Engineer: The target is the superoxide response transcriptional regulator SoxS: MSHREIIQTLIEWIDEHIEQPLNIDIVAKKSGYSKWYLQRMFRTVMHQTLGDYIRQRRLLLAAEALRTTQRPIFDIAMDLGYVSQQTFSRVFRREFDRTPTAYRHQISA

The starting minibinder is: MLSKETEEFAKKISEEMKKKLTPEMYEDFLKQLKIQREELAEIASVEEMKKLMKELAEIQLDNQRNEEEMKEN

In silico complex, binder last:
């Protein structure tokens, strides 16, 4: 199996499990590779880190929740596994260039 | 044959990472750096070794950031 095929299979698994507790150690155990070798393979194939991929996928879920629900931002952050709403807001702004609150208000219509 | 240049680069990147990583993450980075360098020492070019060392540093910085932002459970 090529590195590309291994990573593609792994991405499909990650996408199916993105709403569950998921970190690099869990992904590595599932893959059967060491944490370091998996992260190197992933970076080579995807041109981004595994951690960045998981973060980006979860932030897309957050943005969808902000657009489609009225759930408190605190609840969204906690359900996605962030240590605090403050941390979630900082990470979200880094990715989307605006806070979760601003994002929700600017898209509402 | 080019191990001295790679040793100098490893020292430079290790000094940089000591400033950026917690002690635990730094020790893990050094351990992995040694393992990977030893595994590839006879087959990798100097440029490939430098690229590897940069990749390991970027990975460990990302690992540290993820642990700081996310719950463990």
């Amino acid at each position: 199996m090529s590195h590309r095929e291994i990573i593609q299979t792994l991405i499909e698994w990650i996408d199916e499990h993105i709403e569950q507790p998921l970190n690099i150690d869990i992904v590595a155990k599932k893959s059967g590779y060491s944490k370091w070798y998996l992260q190197r393979m992933f970076r080579t194939v995807m041109h981004q880190t595994l951690g960045d991929y998981i973060r980006q996928r979860r932030l897309l879920l957050a943005a969808e929740a902000l657009r489609t629900t009225q759930r408190p931002i605190f609840d969204i952050a906690m359900d996605l596994g962030y240590v605090s709403q403050q941390t979630f807001s900082r990470v979200f702004r880094r990715e989307f260039d605006r806070t979760p609150t601003a994002y929700r208000h600017q898209i509402s219509a | 044959m080019l191990s001295k240049e790679t040793e100098e680069f490893a020292k430079k990147i290790s000094e940089e990472m000591k400033k950026k990583l917690t002690p635990e993450m730094y020790e893990d980075f050094l351990k992995q750096l040694k393992i990977q360098r030893e595994e590839l020492a006879e087959i990798a070019s100097v440029e490939e070794m430098k690229k590897l060392m940069k990749e390991l540093a970027e990975i460990q910085l990302d690992n540290q950031r993820n642990e700081e932002e996310m719950k463990e459970n």

Analyst: Every structure and outcome here is a computed prediction, with no experiment behind it.

Engineer: The first design changes glutamine 36 to methionine and asparagine 63 to glutamine. In binder helix 2, Gln36 hydrogen-bonds to target Arg40; in helix 3, Asn63 only grazes the target. What happens?

Analyst: Predicted affinity rises, making this the current lead. The binder shifts: its Met36 rests against target Trp36, and its Gln63 meets target Ile24 and hydrogen-bonds to Asp25 and Lys35. Either sulfur against an aromatic ring or the longer amide's reach could help.

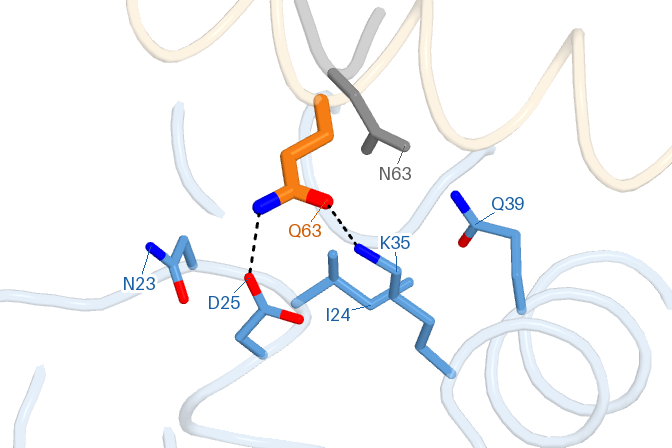
Asparagine 63 to glutamine, with the old side chain gray, the new one orange, and target residues, including Ile24, Asp25 and Lys35, blue. Throughout, dashed lines are the polar contacts of just the one model drawn; the text follows the consensus of the predictions, so the two can differ.

Engineer: What about aspartate 62 to serine with glutamine 63 to serine? Binder Gln63 makes those contacts, and Asp62 hydrogen-bonds to target Thr49.

Analyst: Predicted affinity falls sharply, and no reliable binding arrangement emerges. Serine may be too short to reach these partners.

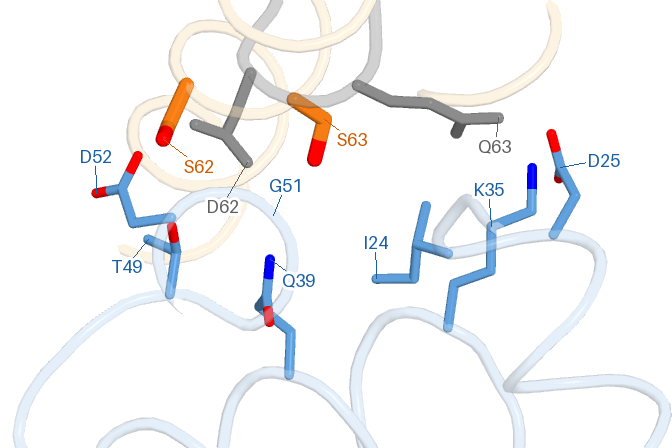
Aspartate 62 and glutamine 63 to serine, with target Asp25, Lys35 and Thr49.

Engineer: And glutamate 58 to serine with aspartate 62 to phenylalanine? Binder Glu58 brushes target Arg43, while binder Asp62 holds target Thr49.

Analyst: There is a large fall in predicted affinity, with the binder's placement uncertain. Phenylalanine's ring cannot replace aspartate's hydrogen bond, which may contribute.

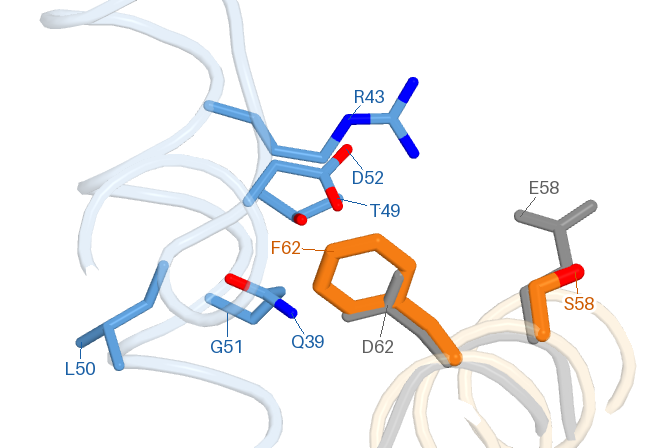
Glutamate 58 to serine and aspartate 62 to phenylalanine, overlaid on the earlier pose near target Arg43 and Thr49.

Engineer: Next come glutamine 63 to asparagine and asparagine 66 to histidine. Binder Gln63 touches target Ile24, Asp25 and Lys35; binder Asn66 lies against target Gly51.

Analyst: Predicted affinity rises greatly, and this becomes the current lead. Binder Asn63 still touches target Ile24 and hydrogen-bonds to target Gln39, as binder Gln32 now does too. Binder His66 covers target Gly51, Asp52 and Arg55. The gain could come from the amide network, the ring's broader contact, or both.

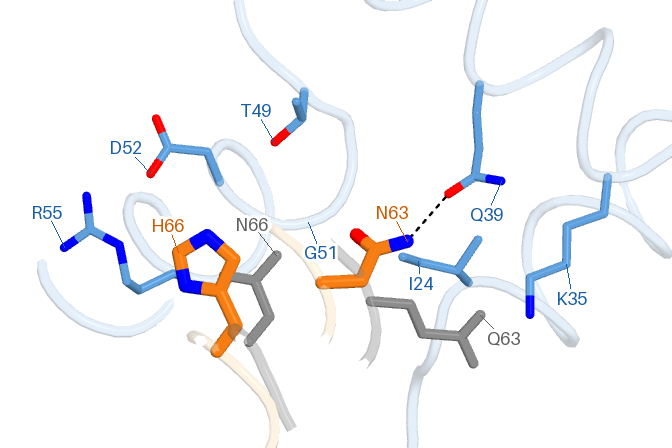
Glutamine 63 to asparagine and asparagine 66 to histidine, with target Gln39, Gly51, Asp52 and Arg55.

Engineer: How do glutamate 55 to aspartate and asparagine 63 to tryptophan fare? In binder helix 3, Glu55 forms a salt bridge with target Arg40, and Asn63 bonds to target Gln39.

Analyst: Predicted affinity falls steeply. Binder Asp55 pairs with target Arg40 and Arg43, while binder Trp63 leans on target Leu50, Gly51 and Ile54. However, target Gln39 loses its bonds to binder positions 32 and 63, which may outweigh the new contacts.

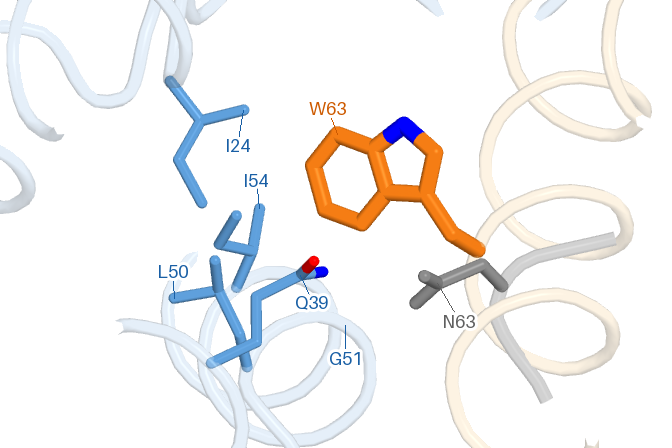
Asparagine 63 to tryptophan, with target Gln39, Leu50 and Ile54.

Engineer: Consider asparagine 63 to valine and glutamate 69 to valine. Binder Asn63 bonds to target Gln39. Binder Glu69, late in helix 3, pairs with target Arg94, touches Tyr82, Thr87 and Val91, and shares a backbone bond with Val83.

Analyst: Predicted affinity falls a long way, leaving no dependable pose. Valine's side chain offers neither a hydrogen bond nor a charge, a likely cost at both sites.

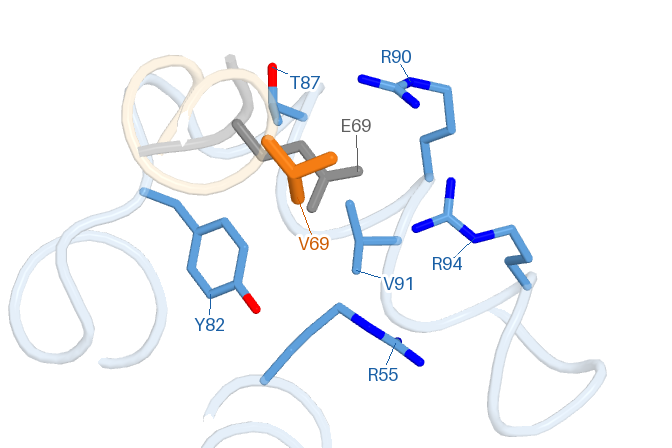
Glutamate 69 to valine, overlaid on the earlier pose near target Tyr82 and Arg94.

Engineer: What of glutamate 39 to aspartate and glutamate 58 to arginine? Binder Glu39, in helix 2, hydrogen-bonds to target Ser34 and Trp36; binder Glu58 now pairs with target Arg43.

Analyst: The fall in predicted affinity is large. Binder Asp39 keeps target Trp36 but misses Ser34, and binder Arg58 faces target Arg43. Shorter reach and charge repulsion are both plausible causes.

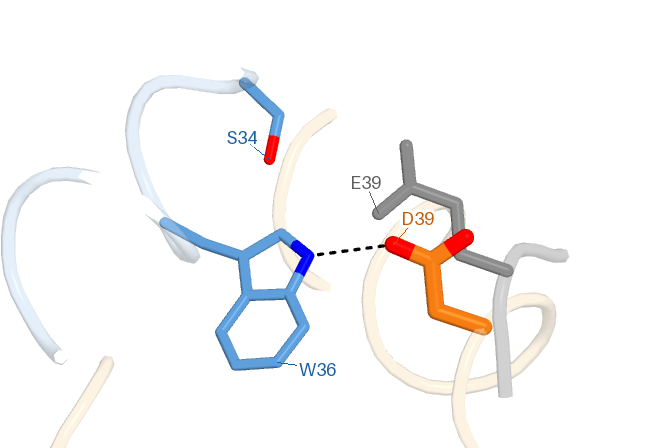
Glutamate 39 to aspartate, with target Ser34 and Trp36.

Engineer: Then isoleucine 59 to glutamate and lysine 71 to phenylalanine? In binder helix 3, Ile59 rests on target Gln39 and Arg43, and Lys71 lies along the target loop from Gly81 to Val83.

Analyst: Predicted affinity falls. Binder Glu59 pairs with target Arg43, but binder Glu58 loses that pairing, so the salt bridge apparently just moves. Binder Phe71 keeps the backbone bond to target Gly81 but loses the loop packing.

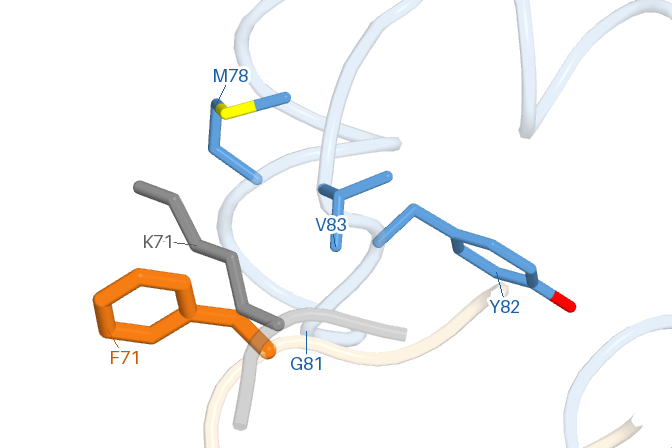
Lysine 71 to phenylalanine, with target Gly81, Tyr82 and Val83.

Engineer: How about isoleucine 59 to lysine with aspartate 62 to glutamate? The old residues sit against target Gln39 and Arg43, and target Thr49, respectively.

Analyst: Predicted affinity falls heavily, without a trustworthy pose. Lysine may repel target Arg43, and the longer glutamate may misalign the bond to target Thr49.

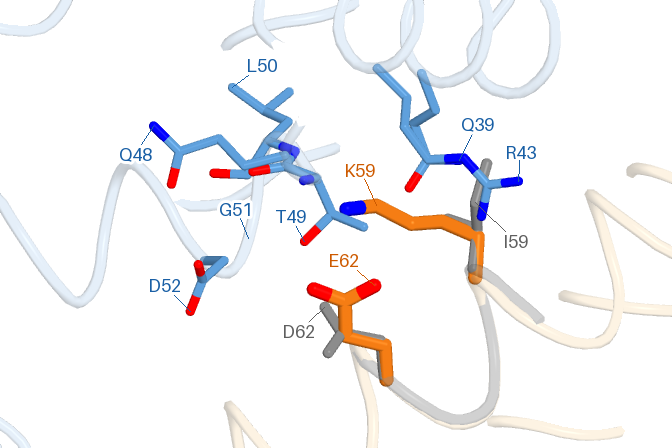
Isoleucine 59 to lysine and aspartate 62 to glutamate, overlaid on the earlier pose near target Arg43 and Thr49.

Engineer: And methionine 36 to leucine with aspartate 62 to serine? Binder Met36 touches target Trp36, and binder Asp62 bonds to target Thr49.

Analyst: This brings a steep fall in predicted affinity. Binder Leu36 still meets target Trp36, but binder Ser62 scarcely reaches target Thr49. The missing hydrogen bond is a likely cause, though leucine may share the blame.

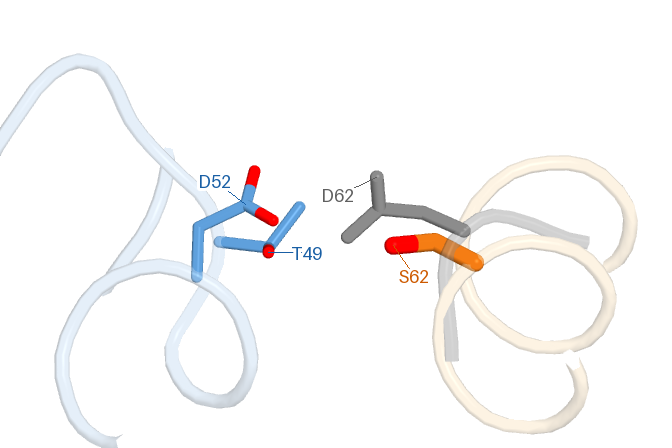
Aspartate 62 to serine, with target Thr49 and Asp52.

Engineer: What follows from aspartate 28 to serine and glutamate 55 to alanine? Binder Asp28, in helix 2, pairs with target Lys35 near target Asp25; binder Glu55 pairs with target Arg40.

Analyst: Predicted affinity falls sharply, and the docking becomes uncertain. Losing these salt bridges probably outweighs any relief from repulsion by target Asp25.

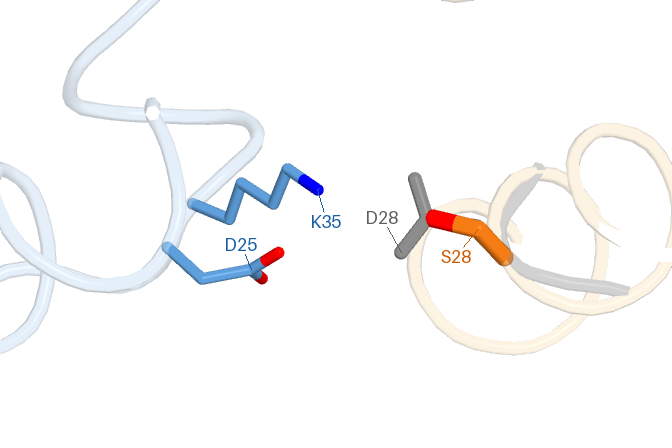
Aspartate 28 to serine, overlaid on the earlier pose near target Asp25 and Lys35.

Engineer: Take glutamate 39 to isoleucine and glutamate 55 to tyrosine. The first glutamate bonds to target Ser34 and Trp36, the second to target Arg40.

Analyst: Predicted affinity falls far, with no credible placement. Hydrophobic bulk seems a poor substitute for these acids, though their separate contributions are unknown.

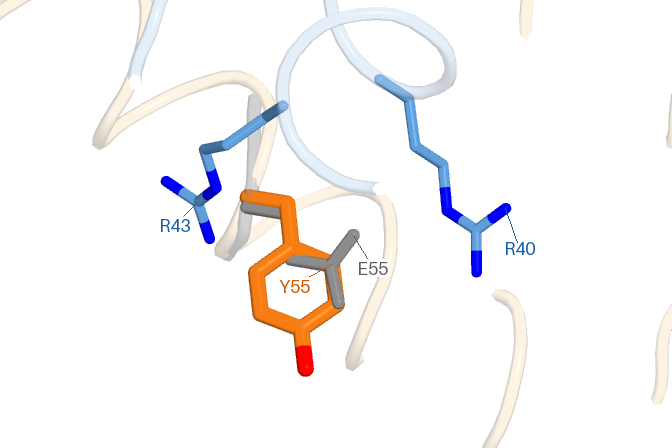
Glutamate 55 to tyrosine, overlaid on the earlier pose near target Arg40 and Arg43.

Engineer: What about methionine 36 to tryptophan and glutamate 39 to asparagine? Both old residues contact target Trp36.

Analyst: A large fall in predicted affinity follows, and the contacts cannot be read reliably. The added ring may crowd the target's tryptophan, while asparagine lacks glutamate's reach and charge.

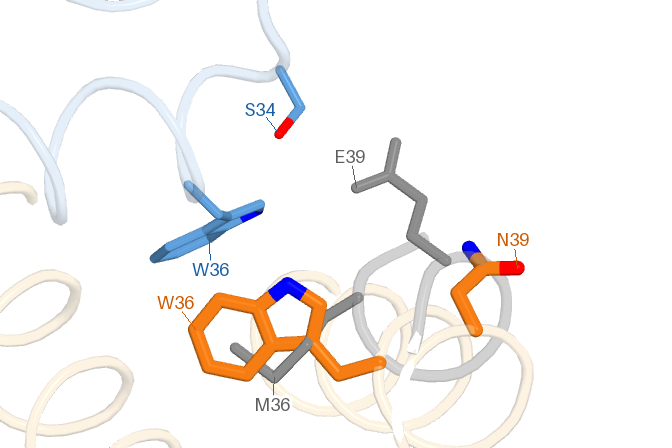
Methionine 36 to tryptophan and glutamate 39 to asparagine, with target Ser34 and Trp36.

Engineer: What happens with isoleucine 59 to phenylalanine and glutamate 69 to proline? Binder Ile59 rests on target Gln39 and Arg43; binder Glu69 pairs with target Arg94 and shares a backbone bond with target Val83.

Analyst: Predicted affinity falls steeply, and where the binder sits is unclear. The ring may fit poorly in isoleucine's place, while proline, lacking both a charge and a backbone amide hydrogen, could break those bonds and distort the end of binder helix 3.

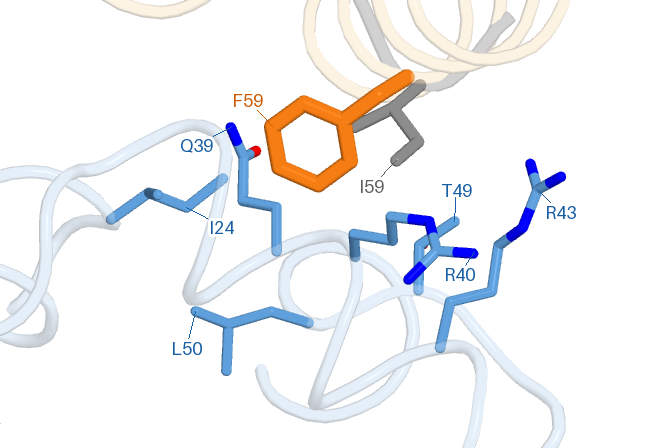
Isoleucine 59 to phenylalanine, overlaid on the earlier pose near target Gln39 and Arg43.

Engineer: And lysine 54 to valine with histidine 66 to asparagine? Binder Lys54, in helix 3, has no consistent target partner; binder His66 covers target Gly51, Asp52 and Arg55.

Analyst: Predicted affinity rises, and both mutations enter the current lead. Binder Val54 also lacks a consistent partner, and Asn66 only skims the target, so their contacts do not explain the gain. Elsewhere, binder Met70 takes over Glu69's backbone bond to target Val83, and binder Glu72 gains backbone hydrogen bonds with target Thr87 and Arg90. That rearrangement may help.

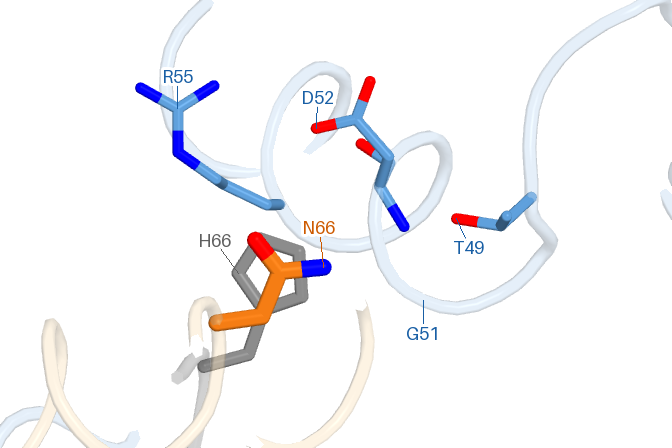
Histidine 66 to asparagine, with target Gly51, Asp52 and Arg55.

Engineer: How do aspartate 62 to serine and asparagine 63 to isoleucine fare? The old residues hydrogen-bond to target Thr49 and Gln39, respectively.

Analyst: Predicted affinity falls greatly, and no convincing pose remains, plausibly because two neighbouring polar anchors go at once.

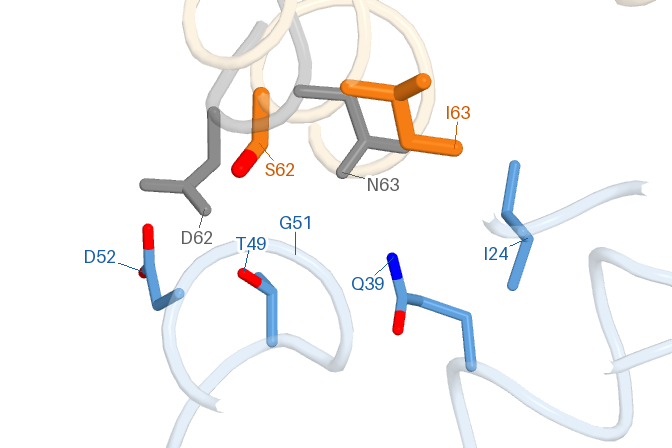
Aspartate 62 to serine and asparagine 63 to isoleucine, with target Gln39 and Thr49.

Engineer: Which design is best overall?

Analyst: The current lead, whose sequence is: MLSKETEEFAKKISEEMKKKLTPEMYEDFLKQLKIMREELAEIASVEEMKKLMVELAEIQLDNQRNEEEMKEN

Its interface is modelled with confidence, and its predicted affinity is far above the start. Because binder positions 63 and 66 revert, only glutamine 36 to methionine and lysine 54 to valine remain, and neither is tried alone.

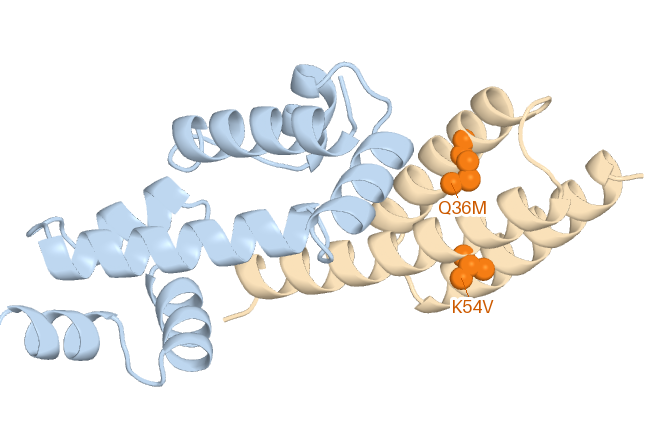
The whole final complex, with the target pale blue, the binder pale orange and side chains that differ from the start as orange spheres.

Engineer: What does this target want from a binder?

Analyst: The mutations come in pairs, so preferences at single positions are inferences. In binder helix 2, the predictions favor flexible, hydrophobic Met36 against target Trp36, and the long acid Glu39 reaching target Ser34 and Trp36. Binder amides Gln32 and Asn63 suit target Gln39, with binder Ile59 packed against it.

They also favor binder acids at 28, 55, 58 and 69, facing target Lys35, Arg40, Arg43 and Arg94, respectively, and backbone bonds from the binder's tail around target Val83. Binder Asp62 appears especially suited to target Thr49, since every design replacing it loses much predicted affinity. The predictions argue against shortening or neutralizing these acids, placing positive charge beside target Arg43, and trading polar anchors for hydrophobic bulk.